# Reading a nanobody interface on a PRC-barrel protein

The starting design is a nanobody (VHH) modelled with all three CDR loops against its target, a PRC-barrel domain-containing protein from Archaeoglobi.

Target sequence: MYVPARSLARKSVVLTDGTVVGTLYNITVDFKTGTIVNLLVKPENEIPDFKKEEGLYIIPFECVRSLKDFIVVDRRRVR

Starting nanobody: DVQLVESGGGLVQPGGSLRLSCAASGFTASLYTMGWFRQAPGKEREFIGAIILDIGATYYAISERGRFTISRDNSKNTLYLQMNSLRPEDTAVYYCAAQDRLYNTLADESEYSYWGQGTLVTVSS

Modelled complex:
Amino acid sequence: MYVPARSLARKSVVLTDGTVVGTLYNITVDFKTGTIVNLLVKPENEIPDFKKEEGLYIIPFECVRSLKDFIVVDRRRVR
Amino acid sequence: DVQLVESGGGLVQPGGSLRLSCAASGFTASLYTMGWFRQAPGKEREFIGAIILDIGATYYAISERGRFTISRDNSKNTLYLQMNSLRPEDTAVYYCAAQDRLYNTLADESEYSYWGQGTLVTVSS
Repeated sequence: MYVPARSLARKSVVLTDGTVVGTLYNITVDFKTGTIVNLLVKPENEIPDFKKEEGLYIIPFECVRSLKDFIVVDRRRVR
Repeated sequence: DVQLVESGGGLVQPGGSLRLSCAASGFTASLYTMGWFRQAPGKEREFIGAIILDIGATYYAISERGRFTISRDNSKNTLYLQMNSLRPEDTAVYYCAAQDRLYNTLADESEYSYWGQGTLVTVSS
């Protein structure tokens, strides 16, 4: 079971090449393990590598390279 | 290096409230996540909750939901744990901890590189 986080900053999500993907909407965490599972991202560009559900990109956390001023994701880690 | 120092522990009556603080100093820009753990006498250290610093996302162990709240004061590099409706079984040493790498697990104490000395909370009449 996944639960949404609270009180999120609205960070920009970009690819490793600098392409804007969108804005962080939420994250999901596995309730049993405390494992971050996905980013939920409001799209600003069409990135075919990412699944979209209910208008949000579902980006596996394994794709995340950095969580600083920008959230940097690597599209090659989608599996 | 990063140093973490907890404070605010003490004696409180059952049903009471207490706010713990964790002051972070040093190379704190390298930190990704901060968390709270506790260890009751004779028990293993257990995870309470964590915050992912740059996005403000909080996650809590299911047993602590509704009673404990993690927050922070960005201007002071301080993490807080607000504890309400305290019970004698909450008696423990409470630890602040931090991750200096980007991990996908929040509750695994082996992934926390920096730890405070702990602050004792005693819930008793």

Numbering runs sequentially along each chain and follows no antibody scheme. In CDR1, the backbones of Ala29 and Leu31 hydrogen-bond to target Lys68. In CDR2, Ile55 lies against target Leu8, Leu24 and Ile27, while Tyr59 covers target Val29 and Gly34. In CDR3, Leu102 meets target Phe61, Val64 and Leu67, and Asn104 and Leu106 pair their backbones with target Ile36 and Gly34.

Every structure and every change in binding here is computed, and none is measured. Each design is made from the incumbent, the best design so far, and compared with it.

## 1. D54E

Q: What does D54E, a longer acid in CDR2, do?

A: It is predicted to be harmless, and the start remains the incumbent. Asp54 hydrogen-bonds through its backbone to target Lys11. Glu54 makes a salt bridge with that lysine but also approaches target Asp69, so attraction and repulsion may cancel.

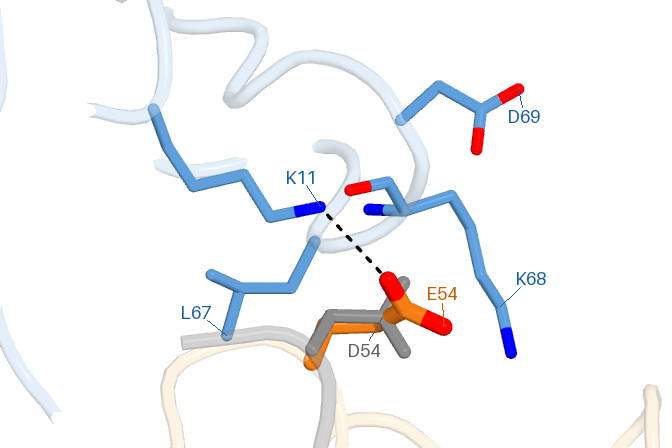
D54E, with the old side chain gray, the new one orange, and target Lys11, Leu67, Lys68 and Asp69 blue. Throughout, dashed lines are the polar contacts of just the one model drawn; the text goes by what most predictions agree on, which may be fewer bonds.

## 2. T105K

Q: How does T105K, adding a positive charge to CDR3, fare?

A: Predicted affinity is higher, and this becomes the incumbent. Thr105 rests on target Thr35, whereas Lys105 only grazes target Gly34 and Thr35. Elsewhere, binder Tyr59 gains packing on target Phe31, and binder Asn104 on target Ile36, so the benefit may be indirect.

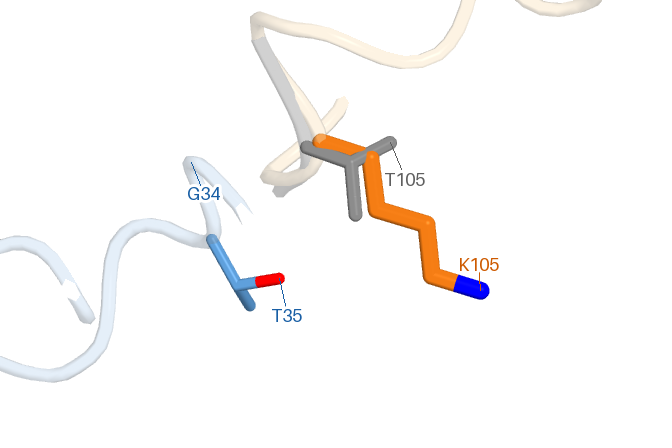
T105K beside target Gly34 and Thr35.

## 3. I55F/N104V

Q: What happens when I55F/N104V changes CDR2 and CDR3 together?

A: The pair is predicted to be very harmful and is dropped. Ile55 nestles among target Leu8, Leu24, Ile27 and Leu67, and Asn104 touches target Thr35, Ile36 and Phe61. The edited nanobody cannot be placed reliably. The ring might crowd its site, or the branched valine might disturb backbone pairing, but neither edit can be singled out.

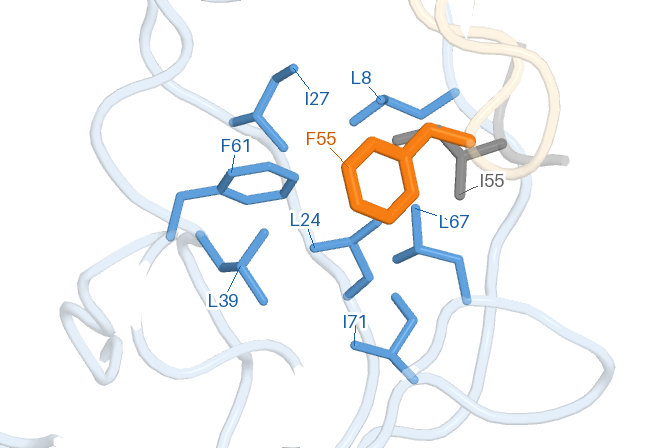
I55F among target residues including Leu8, Leu24, Ile27 and Leu67.

## 4. L106F

Q: And an aromatic ring in CDR3, with L106F?

A: Predicted affinity is lower, so Leu106 stays. Phe106 keeps the backbone bond to target Gly34 and spreads its packing from target Ile36 to Val29, Gly34 and Thr35. However, binder Tyr59 loses its hydrogen bond to target Phe31 and its packing on Gly34, and binder Ala57 leaves target Ile27. The ring seems to gain surface at CDR2's expense.

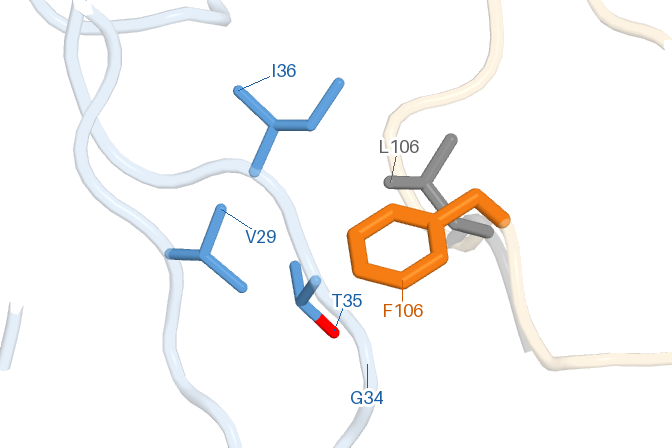
L106F with target Val29, Gly34, Thr35 and Ile36.

## 5. L102S

Q: L102S puts a small polar residue in CDR3. What follows?

A: Predicted affinity is far lower, and the incumbent stands. Leu102 covers target Phe61, Val64, Arg65 and Leu67, while the serine version has no dependable modelled arrangement. Serine probably cannot supply the nonpolar shape this largely hydrophobic patch takes.

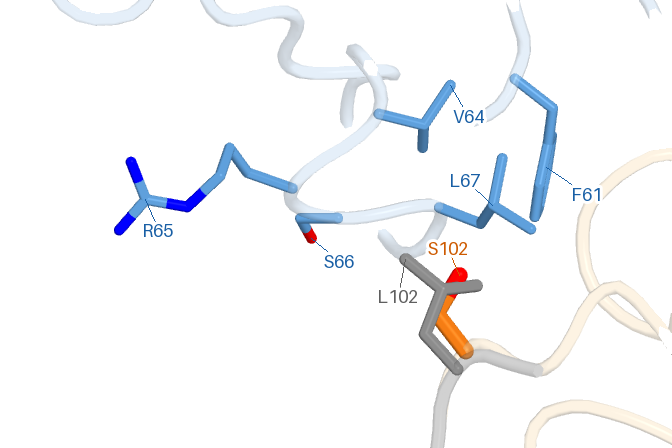
L102S facing target Phe61 and Val64 through Leu67.

## 6. N104A/L106I

Q: What comes of two CDR3 edits, N104A/L106I?

A: Together they are predicted to be harmless, and the incumbent is unchanged. Ala104 keeps the backbone bond to target Ile36 and contact with Phe61, but sheds asparagine's other packing. Ile106 reproduces leucine's contacts, and binder Ala107 gains a backbone bond to target Gly34. The edits could each be neutral or could offset one another.

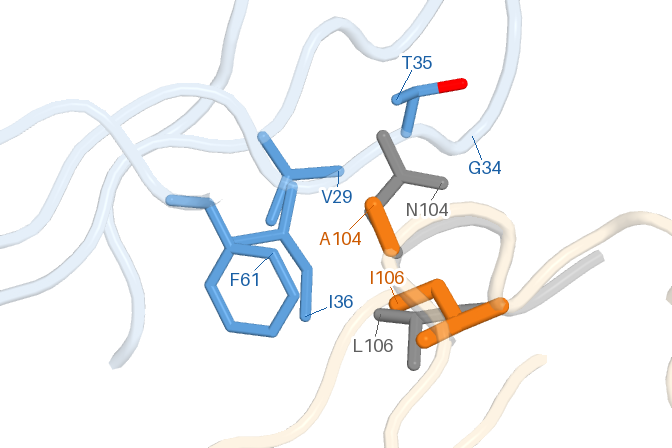
N104A/L106I with target Val29, Gly34, Thr35, Ile36 and Phe61.

## 7. S30G/N104A

Q: How about trimming side chains in CDR1 and CDR3, with S30G/N104A?

A: This pair is predicted to be helpful, and both edits join Lys105 in the incumbent. Gly30, like serine, only brushes target Lys68. Ala104 again retains the bond to target Ile36 and contact with Phe61, while binder Ala57 loses its packing on target Ile27. These contacts do not explain the gain, and neither edit earns the credit alone.

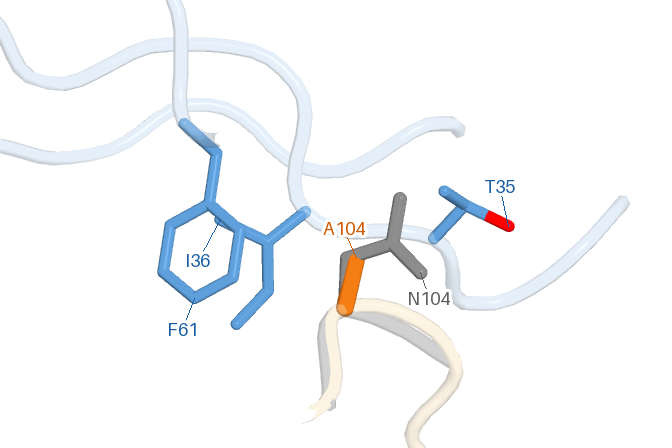
N104A next to target Thr35, Ile36 and Phe61.

## 8. D54E

Q: What does D54E do on this incumbent?

A: Predicted affinity is about the same, so Asp54 is kept. Here the aspartate has a salt bridge with target Lys68. Glutamate trades it for one with target Lys11 and again nears target Asp69. Swapping one lysine partner for another apparently brings no net benefit.

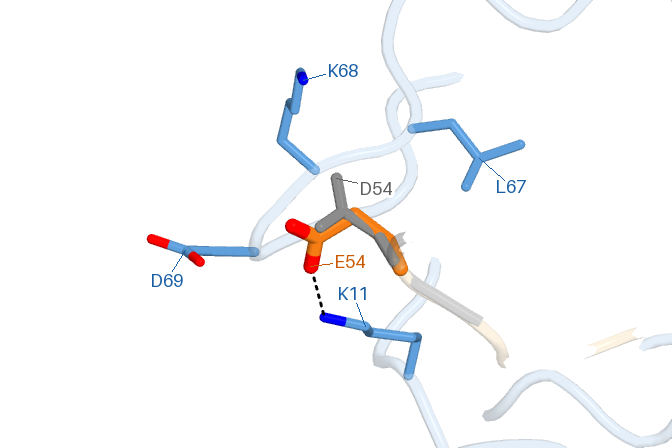
D54E amid target Lys11, Leu67, Lys68 and Asp69.

## 9. Y32F/K105Q

Q: Y32F/K105Q removes a hydroxyl from CDR1 and a charge from CDR3. What is the effect?

A: The combination is predicted to be harmful and is set aside. Tyr32 lies against target Leu67 and Lys68, but Phe32 keeps only the leucine contact. Gln105 stays as peripheral as lysine, and binder Tyr59 loses a hydrogen bond to the backbone of target Gly34. Either edit, or both, could be responsible.

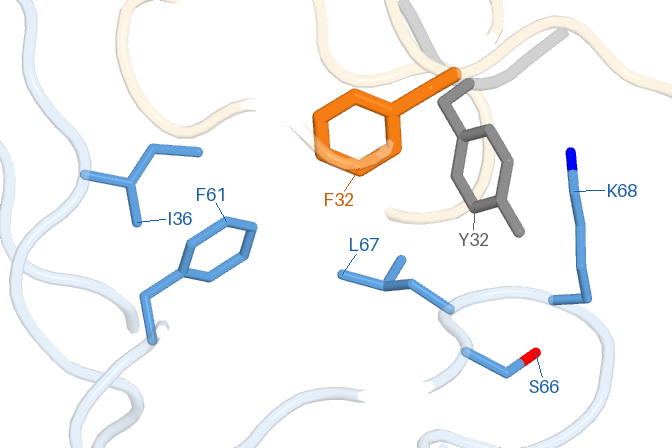
Y32F near target Ile36, Phe61, Ser66, Leu67 and Lys68.

## 10. L31I

Q: What if L31I swaps one isomer for another in CDR1?

A: Predicted affinity is lower, and Leu31 remains. Both residues hydrogen-bond through their backbone to target Lys68, so the contacts offer no explanation. Branching closer to the backbone may suit the loop's shape less well.

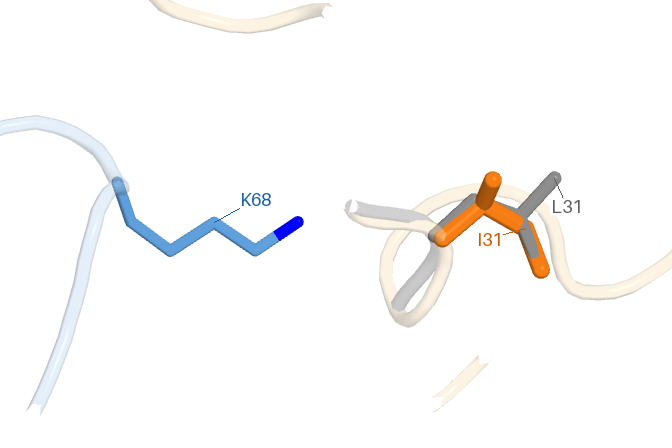
L31I beside target Lys68.

## 11. A104Y

Q: Where does A104Y, enlarging a CDR3 side chain, leave us?

A: With far lower predicted affinity, so Ala104 stays. Tyr104 preserves the backbone bond to target Ile36 and the Phe61 contact, and adds packing on target Thr35. Binder Ala57 also regains target Ile27. Nothing in these contacts accounts for the drop, though so large a ring may strain the backbone pairing.

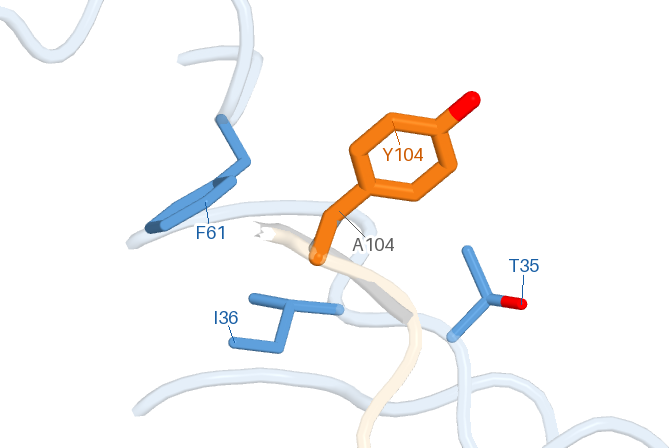
A104Y with target Thr35, Ile36 and Phe61.

## 12. T28I

Q: T28I makes a CDR1 position hydrophobic. What changes?

A: Very little: the edit is predicted to be harmless and is not carried forward. Neither threonine nor isoleucine touches the target consistently, which probably explains the indifference.

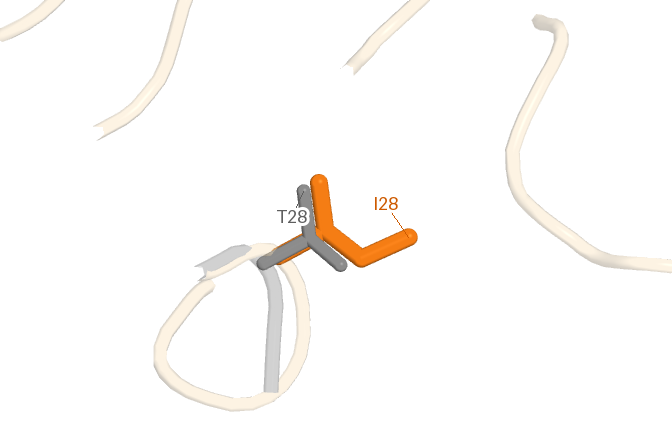
T28I, with no target residue near enough to draw.

## 13. L102F

Q: What about a larger hydrophobic residue in CDR3, with L102F?

A: It is predicted to be very harmful, and Leu102 is retained. Phe102 still meets target Phe61, Val64 and Leu67 but loses leucine's contacts with target Arg65 and Ser66. Binder Tyr59 also loses its bond to target Gly34. Taken with L102S, this suggests that the patch selects for shape as well as hydrophobicity.

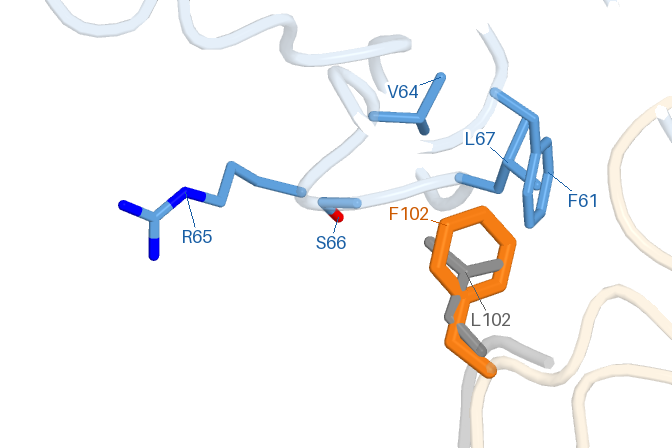
L102F facing target Phe61 and Val64 through Leu67.

## 14. A29S

Q: How does A29S, adding a hydroxyl in CDR1, turn out?

A: It is predicted to be helpful and enters the incumbent. Ala29 has a backbone hydrogen bond to target Lys68, which Ser29 merely skims in this model. Binder Tyr32 loses packing on target Leu67 and Lys68, and binder Leu102 on target Phe61. The contacts show only losses, leaving the gain unexplained.

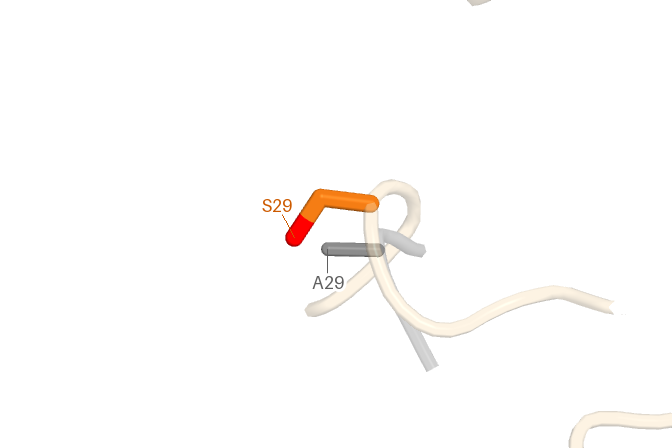
A29S, with no target residue within drawing range.

## 15. Y59M

Q: Y59M exchanges a CDR2 ring for a flexible chain. What results?

A: Predicted affinity is lower, so Tyr59 stays. Methionine still covers target Val29 and Gly34 but cannot make tyrosine's hydrogen bond to the backbone of target Phe31. Binder Ile55 also loses target Leu8, although binder Tyr32 and Leu102 recover their packing. The missing hydrogen bond is a plausible cause.

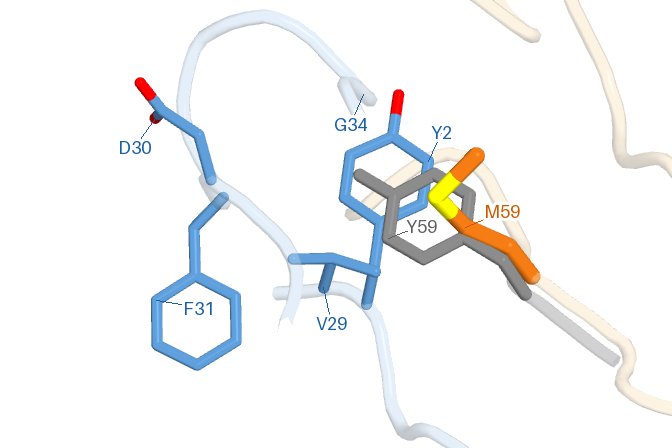
Y59M among target Tyr2, Val29, Asp30, Phe31 and Gly34.

## 16. D54G/Y103S

Q: What happens when D54G/Y103S shrinks residues in CDR2 and CDR3?

A: Predicted affinity is higher, and both edits are kept. Gly54 gives up aspartate's packing and salt bridge with target Lys68 and bonds through its backbone to target Lys11. Ser103, like tyrosine, hardly reaches target Ile36 and Phe61. Binder Tyr32 regains target Lys68, and binder Leu102 gains packing on target Phe61 and Leu67. Smaller residues may let the loops settle, but the two contributions cannot be separated.

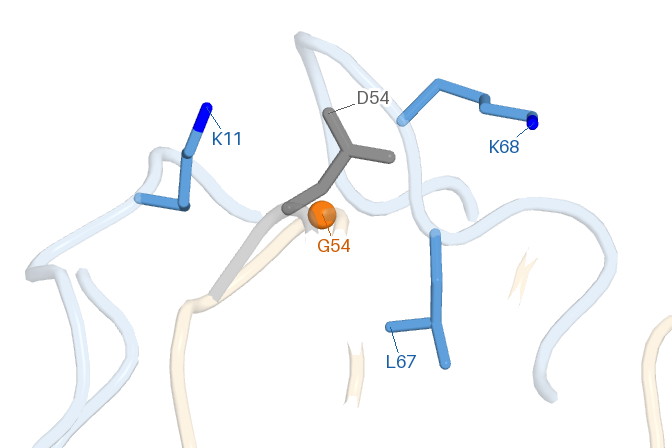
D54G with target Lys11, Leu67 and Lys68.

## What this target wants

The best design overall is design 16, which carries A29S/S30G/D54G/Y103S/N104A/T105K. Its predicted affinity is far higher than the start's, and its interface is modelled with confidence. Binder Ala57 and Thr58 now pair their backbones with target Ser7 and Arg6.

Final nanobody: DVQLVESGGGLVQPGGSLRLSCAASGFTSGLYTMGWFRQAPGKEREFIGAIILGIGATYYAISERGRFTISRDNSKNTLYLQMNSLRPEDTAVYYCAAQDRLSAKLADESEYSYWGQGTLVTVSS

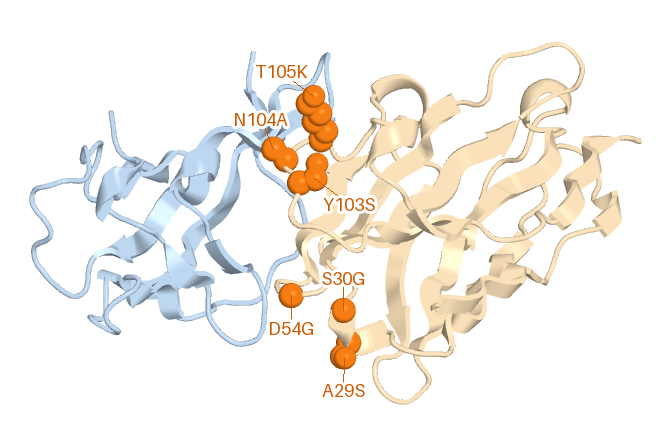
The final complex, with the target pale blue, the binder pale orange and side chains that differ from the start as orange spheres.

The predictions favor aliphatic packing framed by backbone hydrogen bonds. The clearest preference is for leucine at binder position 102, against target Phe61, Val64 and Leu67. Binder Ile55 covers target Leu24 and Ile27, although it is only ever changed as part of a pair. At binder position 59, they favor tyrosine, which both packs and bonds to the target's backbone.

Where CDR3 pairs with target Gly34 and Ile36, the predictions favor modest size: alanine at binder position 104 and leucine, or perhaps isoleucine, at 106. Near target Lys68, they favor binder Ser29 and Leu31, and an acid at binder position 54 appears dispensable. Lysine is preferred to threonine at binder position 105, despite little direct contact.

The predictions argue against aromatic rings at binder positions 102, 104 and 106, serine at 102, isoleucine at 31 and methionine at 59. On this surface, they favor side chains that fit over those that simply touch more of the target.